Q: What are the target and the starting binder?

A: The target is adenine phosphoribosyltransferase from Cafeteria roenbergensis: MAAAAPEDAKPLAEPLPMDADIRTAFEAALTYHKDFPKEGITFVDFFPVFRDAALVKKIVAEHATAIAMRGAVTGVTVTHIAGLDSRGFMLGPMIAAEMNLPFVPVRKAGKLPGKTIMAEYKLEYGSAKIEVQEDAVPKGATFAVVDDLLATGGTMTAAVGLLMKAGAKVDATYVAIELAGLGAASKVGAPVFAVSSVTDEDLSARVA

The starting design is a 72-residue minibinder: GREERQRIVDELMAILEEVSDSPRLVEAVREAQEEQVENAPDEEFEKAIELLKQLIALLQRRKERRRRARRR

Structure prediction before any mutation:
């Protein structure tokens, strides 16, 4: 992915309100893998975080609190948490449980049973399809959407559009890592909050 | 009435100030609540109060987790 930081300040994701010690511990638990899954990609590996149950509980609490902070300030009630296939399924249900809210998976097409609503979006080579179960999105639902990484923003943008197509509103989206300088936050269609925002330079330094 | 609404909000905001470490958050919530006291229909005011109670409950739990972590 080409890293182009425009000279005009494109909106970055807003920082997720989080205790600084918890943010530091989260960032320290991440690992980075050069050229995975393909050359030129630095994979941000979130799985080591989940091997520390105490840290996971704290991260979940910080996300739940951040969502509730936004609700108290804006007056908008989030009624559902969605998570994006597949790594949004790791934090998403835990956040939903902490807030006593339903969790709804947004999956690659063909992986959900029952009646689904589908959206297709373009990729550089071809297209991708995602879907959500129709019964999981009642009219008037308001979603917070969770994933681990925001890179180009294509999947998140499509997921926000899909939930709106299904008759819901999307209050905000929440990611653990934003890759800065790709402009994704400005095109998602809802506010974006990130635990950390990193550049390609930062990622390269962390592989070492 | 409005006087009763203000009493409810004042009580909850005092708790929020006690459990929050962000004066900016407290001020933003106070501004939002003042509009609700002044102008909201009863149903909307009740929703705003529930959101504030939810935030307080989550902050109290977070503060308790931080206290236990520091004892260790």
């Amino acid at each position: 992915m080409a890293a182009a930081a425009p000279e005009d300040a494109k909106p970055l994701a807003e920082p997720l309100p989080m205790d600084a010690d918890i943010r530091t511990a989260f960032e320290a638990a991440l690992t980075y893998h050069k050229d995975f899954p393909k050359e030129g990609i630095t994979f941000v590996d979130f799985f080591p975080v989940f091997r520390d149950a105490a840290l996971v509980k704290k991260i979940v609490a910080e996300h739940a609190t951040a969502i509730a902070m936004r609700g108290a300030v804006t007056g908008v009630t989030v009624t559902h948490i969605a998570g994006l296939d597949s790594r949004g399924f790791m934090l998403g249900p835990m956040i939903a449980a902490e807030m006593n809210l339903p969790f709804v998976p947004v999956r690659k097409a063909g992986k959900l049973p029952g009646k689904t609503i589908m959206a297709e979006y373009k990729l550089e080579y071809g297209s991708a399809k995602i879907e959500v179960q129709e019964d999981a999105v009642p009219k008037g639902a308001t979603f917070a959407v969770v994933d681990d990484l925001l890179a180009t923003g294509g999947t998140m943008t499509a997921a926000v559009g899909l939930l709106m197509k299904a008759g819901a509103k999307v209050d905000a989206t929440y990611v653990a890592i934003e890759l800065a300088g790709l402009g994704a936050a400005s095109k998602v269609g809802a506010p974006v909050f990130a635990v950390s925002s990193v550049t390609d330079e930062d990622l390269s330094a962390r592989v070492a | 009435g409005r006087e009763e609404r203000q009493r409810i909000v004042d009580e909850l905001m005092a708790i929020l100030e006690e459990v929050s470490d962000s004066p900016r958050l407290v001020e933003a919530v106070r501004e939002a609540q003042e509009e609700q006291v002044e102008n909201a229909p009863d149903e909307e005011f009740e929703k705003a109060i529930e959101l504030l109670k939810q935030l307080i409950a989550l902050l109290q739990r977070r503060k308790e987790r931080r206290r236990r972590a520091r004892r260790r």

Q: Where is the site?

A: It covers the target's helical residues A61, A64, T65, A68, M69, G71 to T74, E98 and M99, and loop residues G75 to T77 and N100. The binder faces it with helices 2 and 3. All structures and binding outcomes here are computed, not measured. Each round edits the template, meaning the best binder so far.

Q: Does L51Y, in helix 3, reduce the binder's affinity?

A: Yes, predicted affinity decreases. The leucine rests against the target's G71, G75 and T77, while tyrosine leaves the binder without a reliable placement. The ring may be too bulky there.

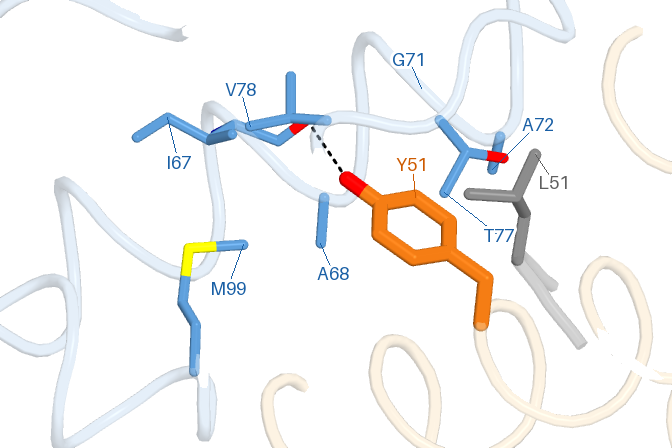
L51Y near the target's G71 and T77, with the old side chain gray, the new one orange and target residues blue. Each close-up shows one of several predicted models, with close polar atoms joined by dashes; the text follows the consensus of the predictions, so the two can differ.

Q: If the binder carried A28F, in helix 2, would binding get stronger?

A: No, it is predicted to weaken. The alanine touches the target's V73, and with phenylalanine the binding position becomes uncertain, possibly for lack of room.

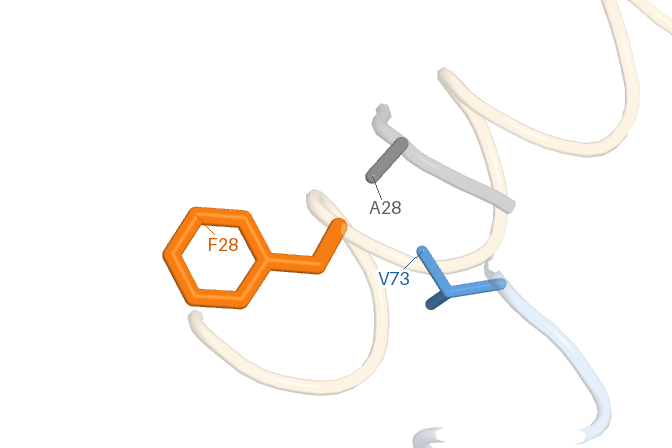
A28F beside the target's V73.

Q: Would the binder bind better or worse after L55I, in helix 3?

A: Much worse, the model suggests. Leucine lies against the target's A68, M69 and A72, but isoleucine yields no dependable complex. The two are equal in size and both hydrophobic, so shape probably matters.

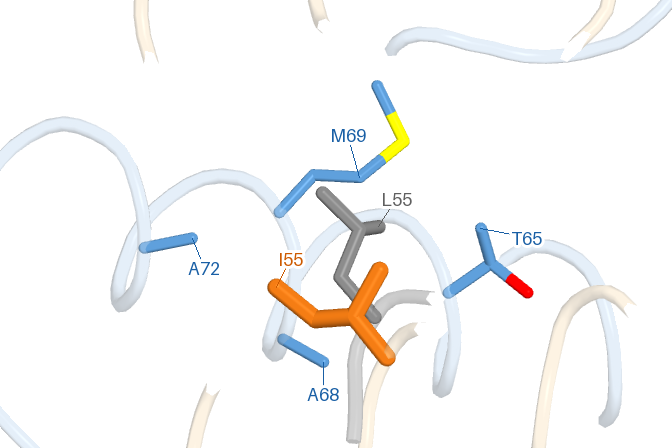
L55I with the target's A68, M69 and A72.

Q: What is the expected outcome of L51F with L58A?

A: Binding is likely far weaker than the template's. The edits put a ring where leucine meets the target's G71, G75 and T77, and shorten the helix 3 side chain touching its A64. No trustworthy placement emerges, and either edit could be responsible.

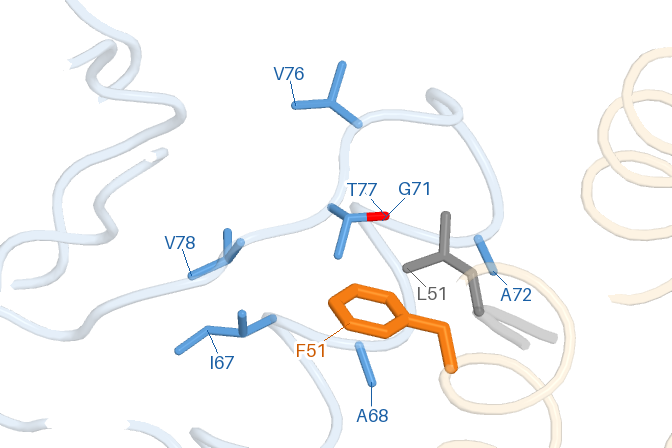
L51F near the target's G71, V76 and T77.

Q: Does A28V reduce affinity?

A: No, predicted affinity rises sharply, and this becomes the template. Alanine touches the target's V73, whereas valine meets M69, so a modest hydrophobic enlargement seems to fit where a ring does not. The binder's Q33 gains a hydrogen bond to the target's A72 backbone, and its R62 reaches A61. The improvement comes despite the binder's L59 leaving the target's T65, and its R61 and R66 losing salt bridges to E98 and D19 respectively.

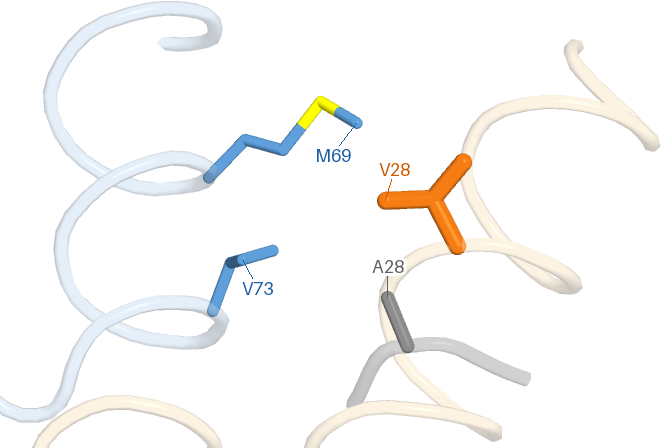
A28V with the target's M69 and V73.

Q: Would K47N with L51N, both in helix 3, strengthen binding?

A: Yes, it is predicted to get stronger, and both carry forward. K47 has no lasting contact, while N47 rests on the target's G75. Where leucine only packs, N51 also hydrogen-bonds to the target's T77 and the backbone of G71 and V76. An amide plausibly suits these exposed polar groups, though the edits share the credit. The binder's Q36 also bonds to the target's V73 backbone, while its R62 trades a salt bridge with E62 for a bond to the A61 backbone.

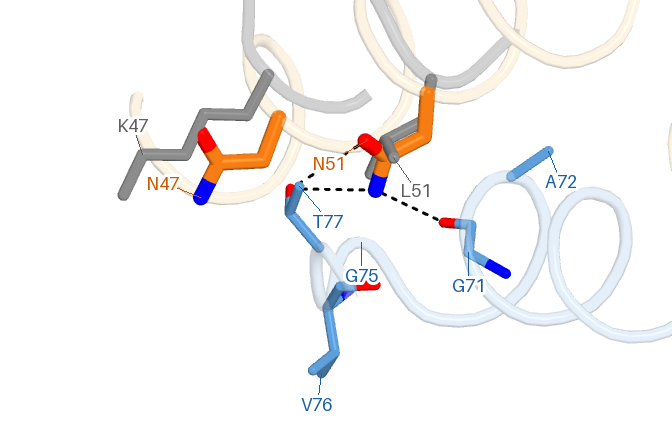
K47N and L51N with the target's G71, G75, V76 and T77.

Q: Is binding better or worse after L55E with L58K?

A: Far worse, by prediction, with no clear docking position. In the template, L55 covers the target's A68 and M69, and L58 its A64 and E98. Placing charges against a largely nonpolar surface is probably costly.

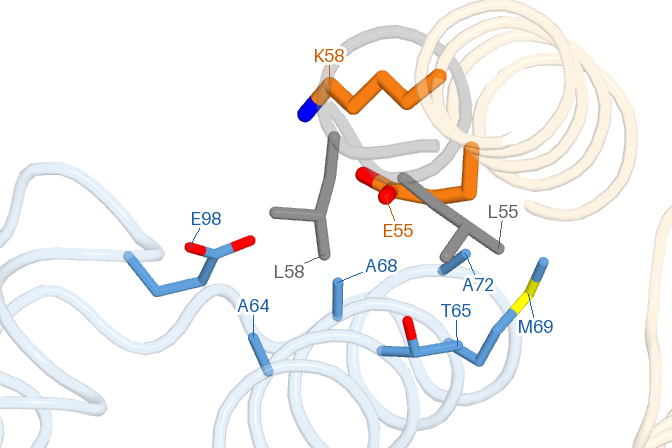
L55E and L58K with the target's A64, A68, M69 and E98.

Q: What is expected from A32E in helix 2 with L52T in helix 3?

A: Binding is likely impaired. Glutamate keeps alanine's contact with the target's V73, but brings charge to a hydrophobic neighbor. Threonine only grazes the target's A72, which leucine packs against. Either could explain the decline.

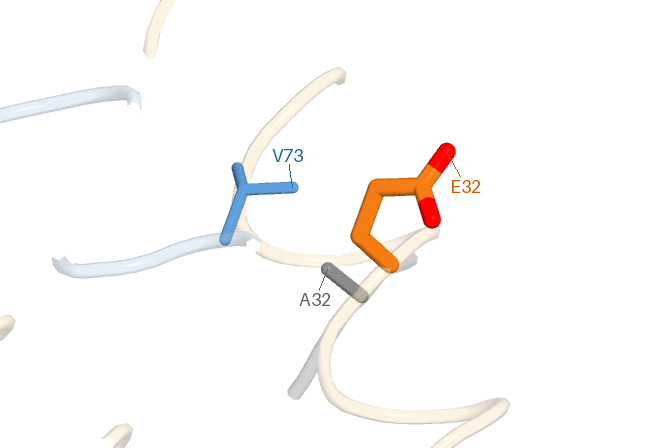
A32E beside the target's V73.

Q: Does A32P with N51F reduce affinity?

A: Yes, predicted affinity falls steeply, and the pose is unresolved. Proline may distort helix 2 where it meets the target's V73, and phenylalanine's side chain cannot make N51's hydrogen bonds to G71, V76 and T77.

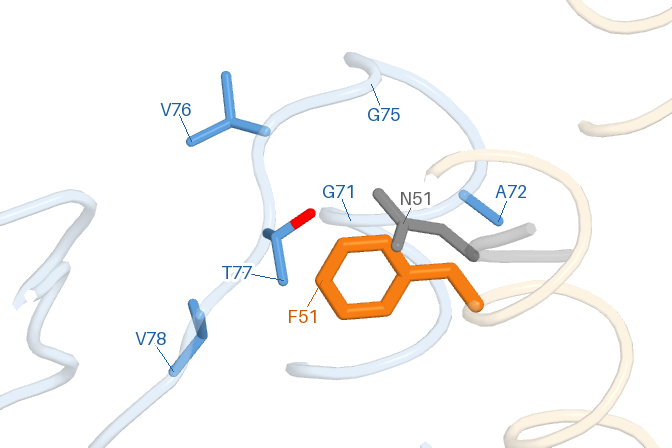
N51F near the target's G71, V76 and T77.

Q: Would Q33I with Q36V, in helix 2, strengthen binding?

A: No, it is predicted to weaken greatly. The glutamines bond to the backbone of the target's A72 and V73, and neither hydrophobic replacement holds a contact. The binder's N47 also leaves G75, and its R62 swaps the target's A61 backbone for E62. Polar reach from helix 2 appears valuable.

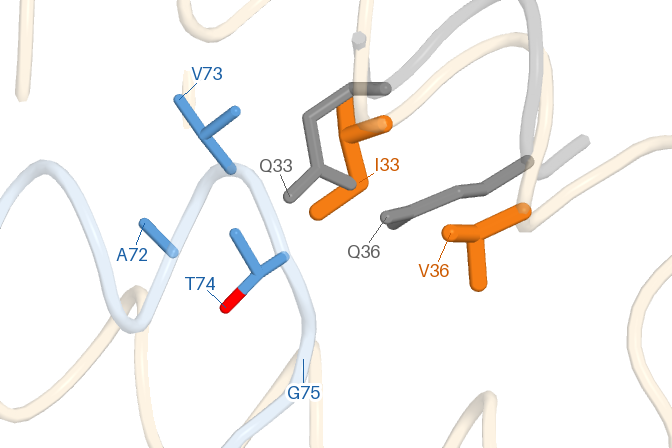
Q33I and Q36V with the target's A72 and V73.

Q: Is binding better or worse after R65I, in helix 3?

A: Worse, according to the prediction. Arginine forms a salt bridge with the target's E98, while the shorter, uncharged isoleucine finds no stable partner. Losing that charge pair is the likely cost.

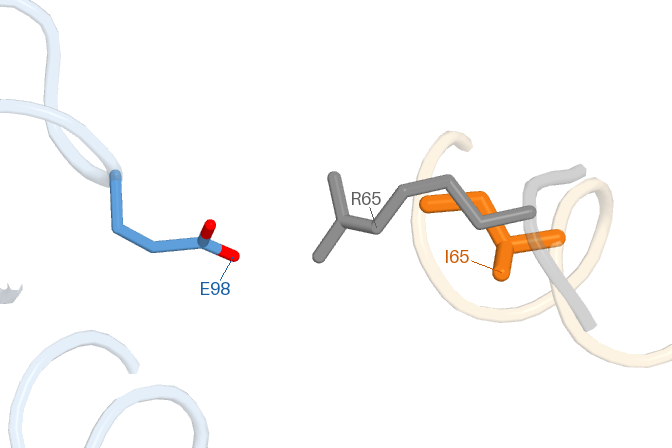
R65I with the target's E98.

Q: What is the expected outcome of N47S?

A: It is likely comparable, so the template stays. Serine touches the target's G75 just as asparagine does, suggesting that either small polar residue serves.

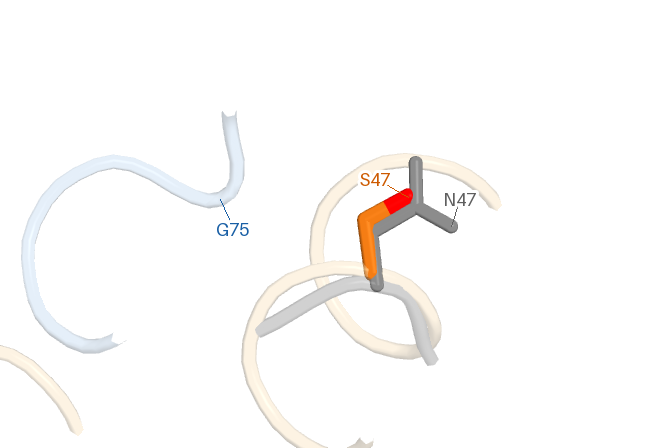
N47S beside the target's G75.

Q: Does L55Q reduce affinity?

A: Yes, the computed drop is large. Leucine's contact with the target's A68 and M69 gives way to an uncertain pose. Taken with isoleucine, this suggests the position needs both leucine's shape and its nonpolar character.

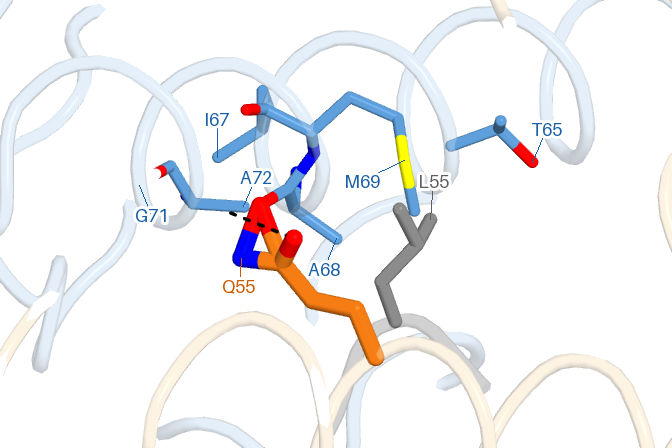
L55Q with the target's A68 and M69.

Q: Would V29M, in helix 2, with L52F strengthen binding?

A: No, predicted binding stays about the same, and neither is kept. Methionine settles against the target's M69 and A72, which valine only brushes, but phenylalanine loosens leucine's contact with A72. Among other shifts, the binder's L58 reaches the target's M99 while its L25 leaves M69. Gains and losses may cancel.

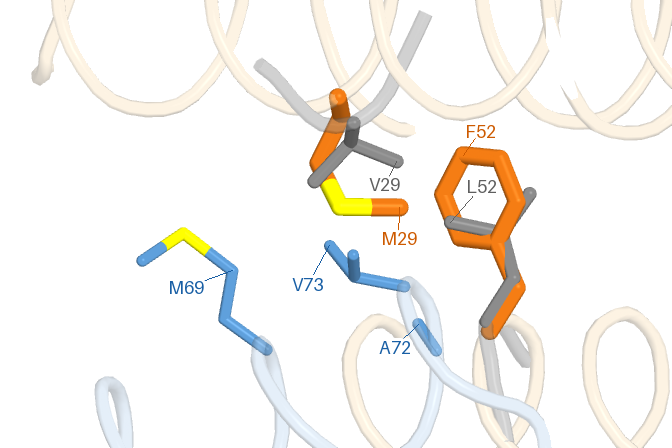
V29M and L52F with the target's M69, A72 and V73.

Q: Is binding better or worse after V9A in helix 1 with R62Q in helix 3?

A: Better, as modelled, and both enter the template. Position 9 has no steady contact before or after. Glutamine keeps arginine's packing on the target's A61 and its hydrogen bonds to that backbone and T65, and adds one to E98. The binder's Q36 also takes over the target's A72 backbone from Q33. The E98 bond may help, but an indirect effect of V9A cannot be excluded.

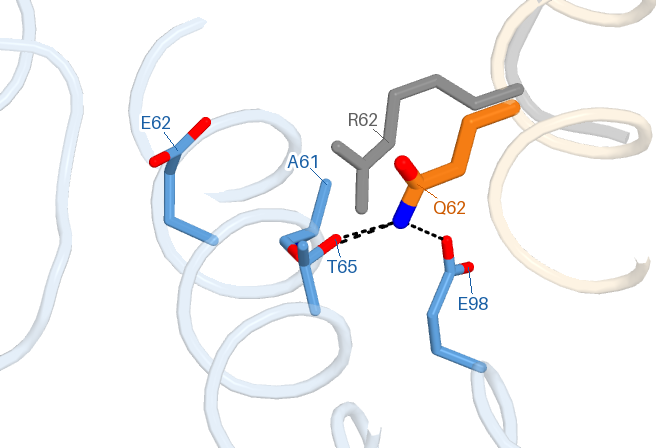
R62Q with the target's A61, T65 and E98.

Q: What is expected from Q36N with Q62L?

A: Binding is likely comparable, so the template stands. Asparagine only skims the target's A72 and V73, losing glutamine's backbone bonds. Leucine still touches the target's A61 but gives up the hydrogen bonds there and to T65 and E98. The binder's Q33 regains the A72 backbone, yet the contacts do not fully explain so little change.

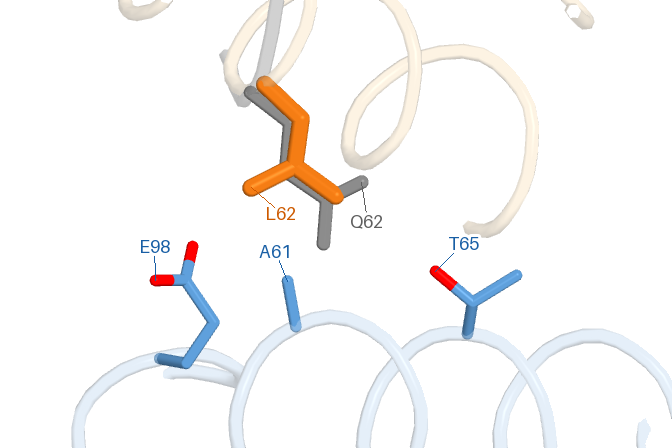
Q62L with the target's A61, T65 and E98.

Q: Does V28I with E44G, in helix 3, reduce affinity?

A: No, predicted affinity seems steady, and neither is adopted. Valine sits against the target's M69, whereas isoleucine lightly touches M69 and V73. Glycine removes only a marginal contact with the target's T74. Both changes seem tolerable together.

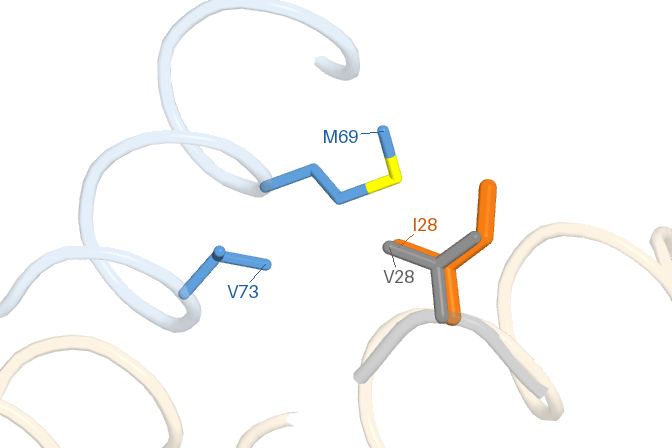
V28I with the target's M69 and V73.

Q: Would N51G with Q62R strengthen binding?

A: No, it is predicted to weaken. Glycine bonds to the target's T77 through its own backbone, but loses asparagine's hold on G71 and V76. Arginine keeps the target's A61 and T65 contacts and forms a salt bridge with E98. New bonds from the binder's N47 and Q54 to the target's T77 and V78 evidently do not compensate. Losing the asparagine is a plausible cause, though the edits are not separated.

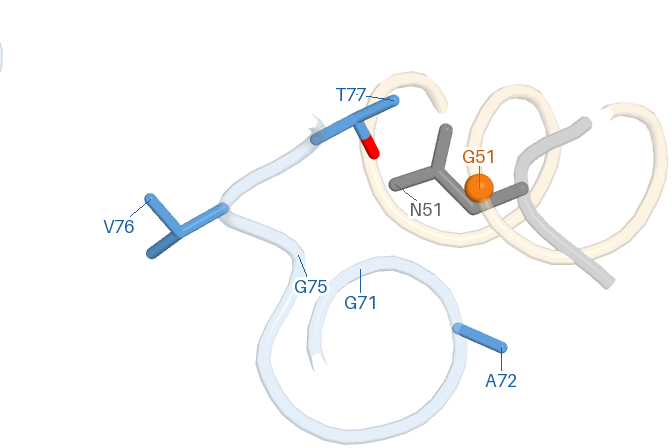
N51G with the target's G71, V76 and T77.

Q: Which design is best overall?

A: The template carrying V9A, A28V, K47N, L51N and R62Q, which has a confidently modelled interface and is predicted to bind far better than the start: GREERQRIADELMAILEEVSDSPRLVEVVREAQEEQVENAPDEEFENAIENLKQLIALLQRQKERRRRARRR

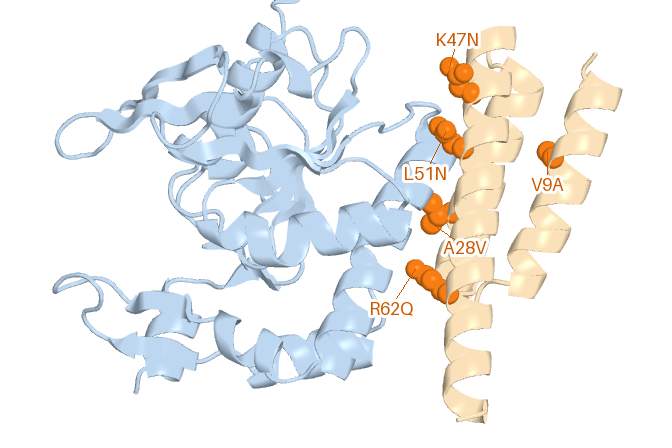
The final complex, with the target pale blue, the binder pale orange and side chains that differ from the start as orange spheres.

Q: What does this target want from a binder?

A: The predictions favor a closely fitted hydrophobic center. Binder L55 covers the target's A68 and M69, with L25 and V28 also on M69, A32 on V73, L52 on A72 and L58 on A64.

Around it they favor polar side chains: N51 for the target's T77 and the G71 and V76 backbone, glutamine from helix 2 for the A72 and V73 backbone, and asparagine or serine at 47 beside G75. At the other end, binder R65 pairs with the target's E98 and R61 bonds to its backbone. Binder Q62 links the target's A61, T65 and E98, although its hydrogen bonds appear dispensable.

They disfavor aromatic rings at binder positions 28 and 51, isoleucine or polar residues at 55, hydrophobic replacements for Q33 and Q36 together, and isoleucine at 65. Proline or glutamate at 32, alanine or lysine at 58, and glycine at 51 also look risky, though each appears only alongside another edit.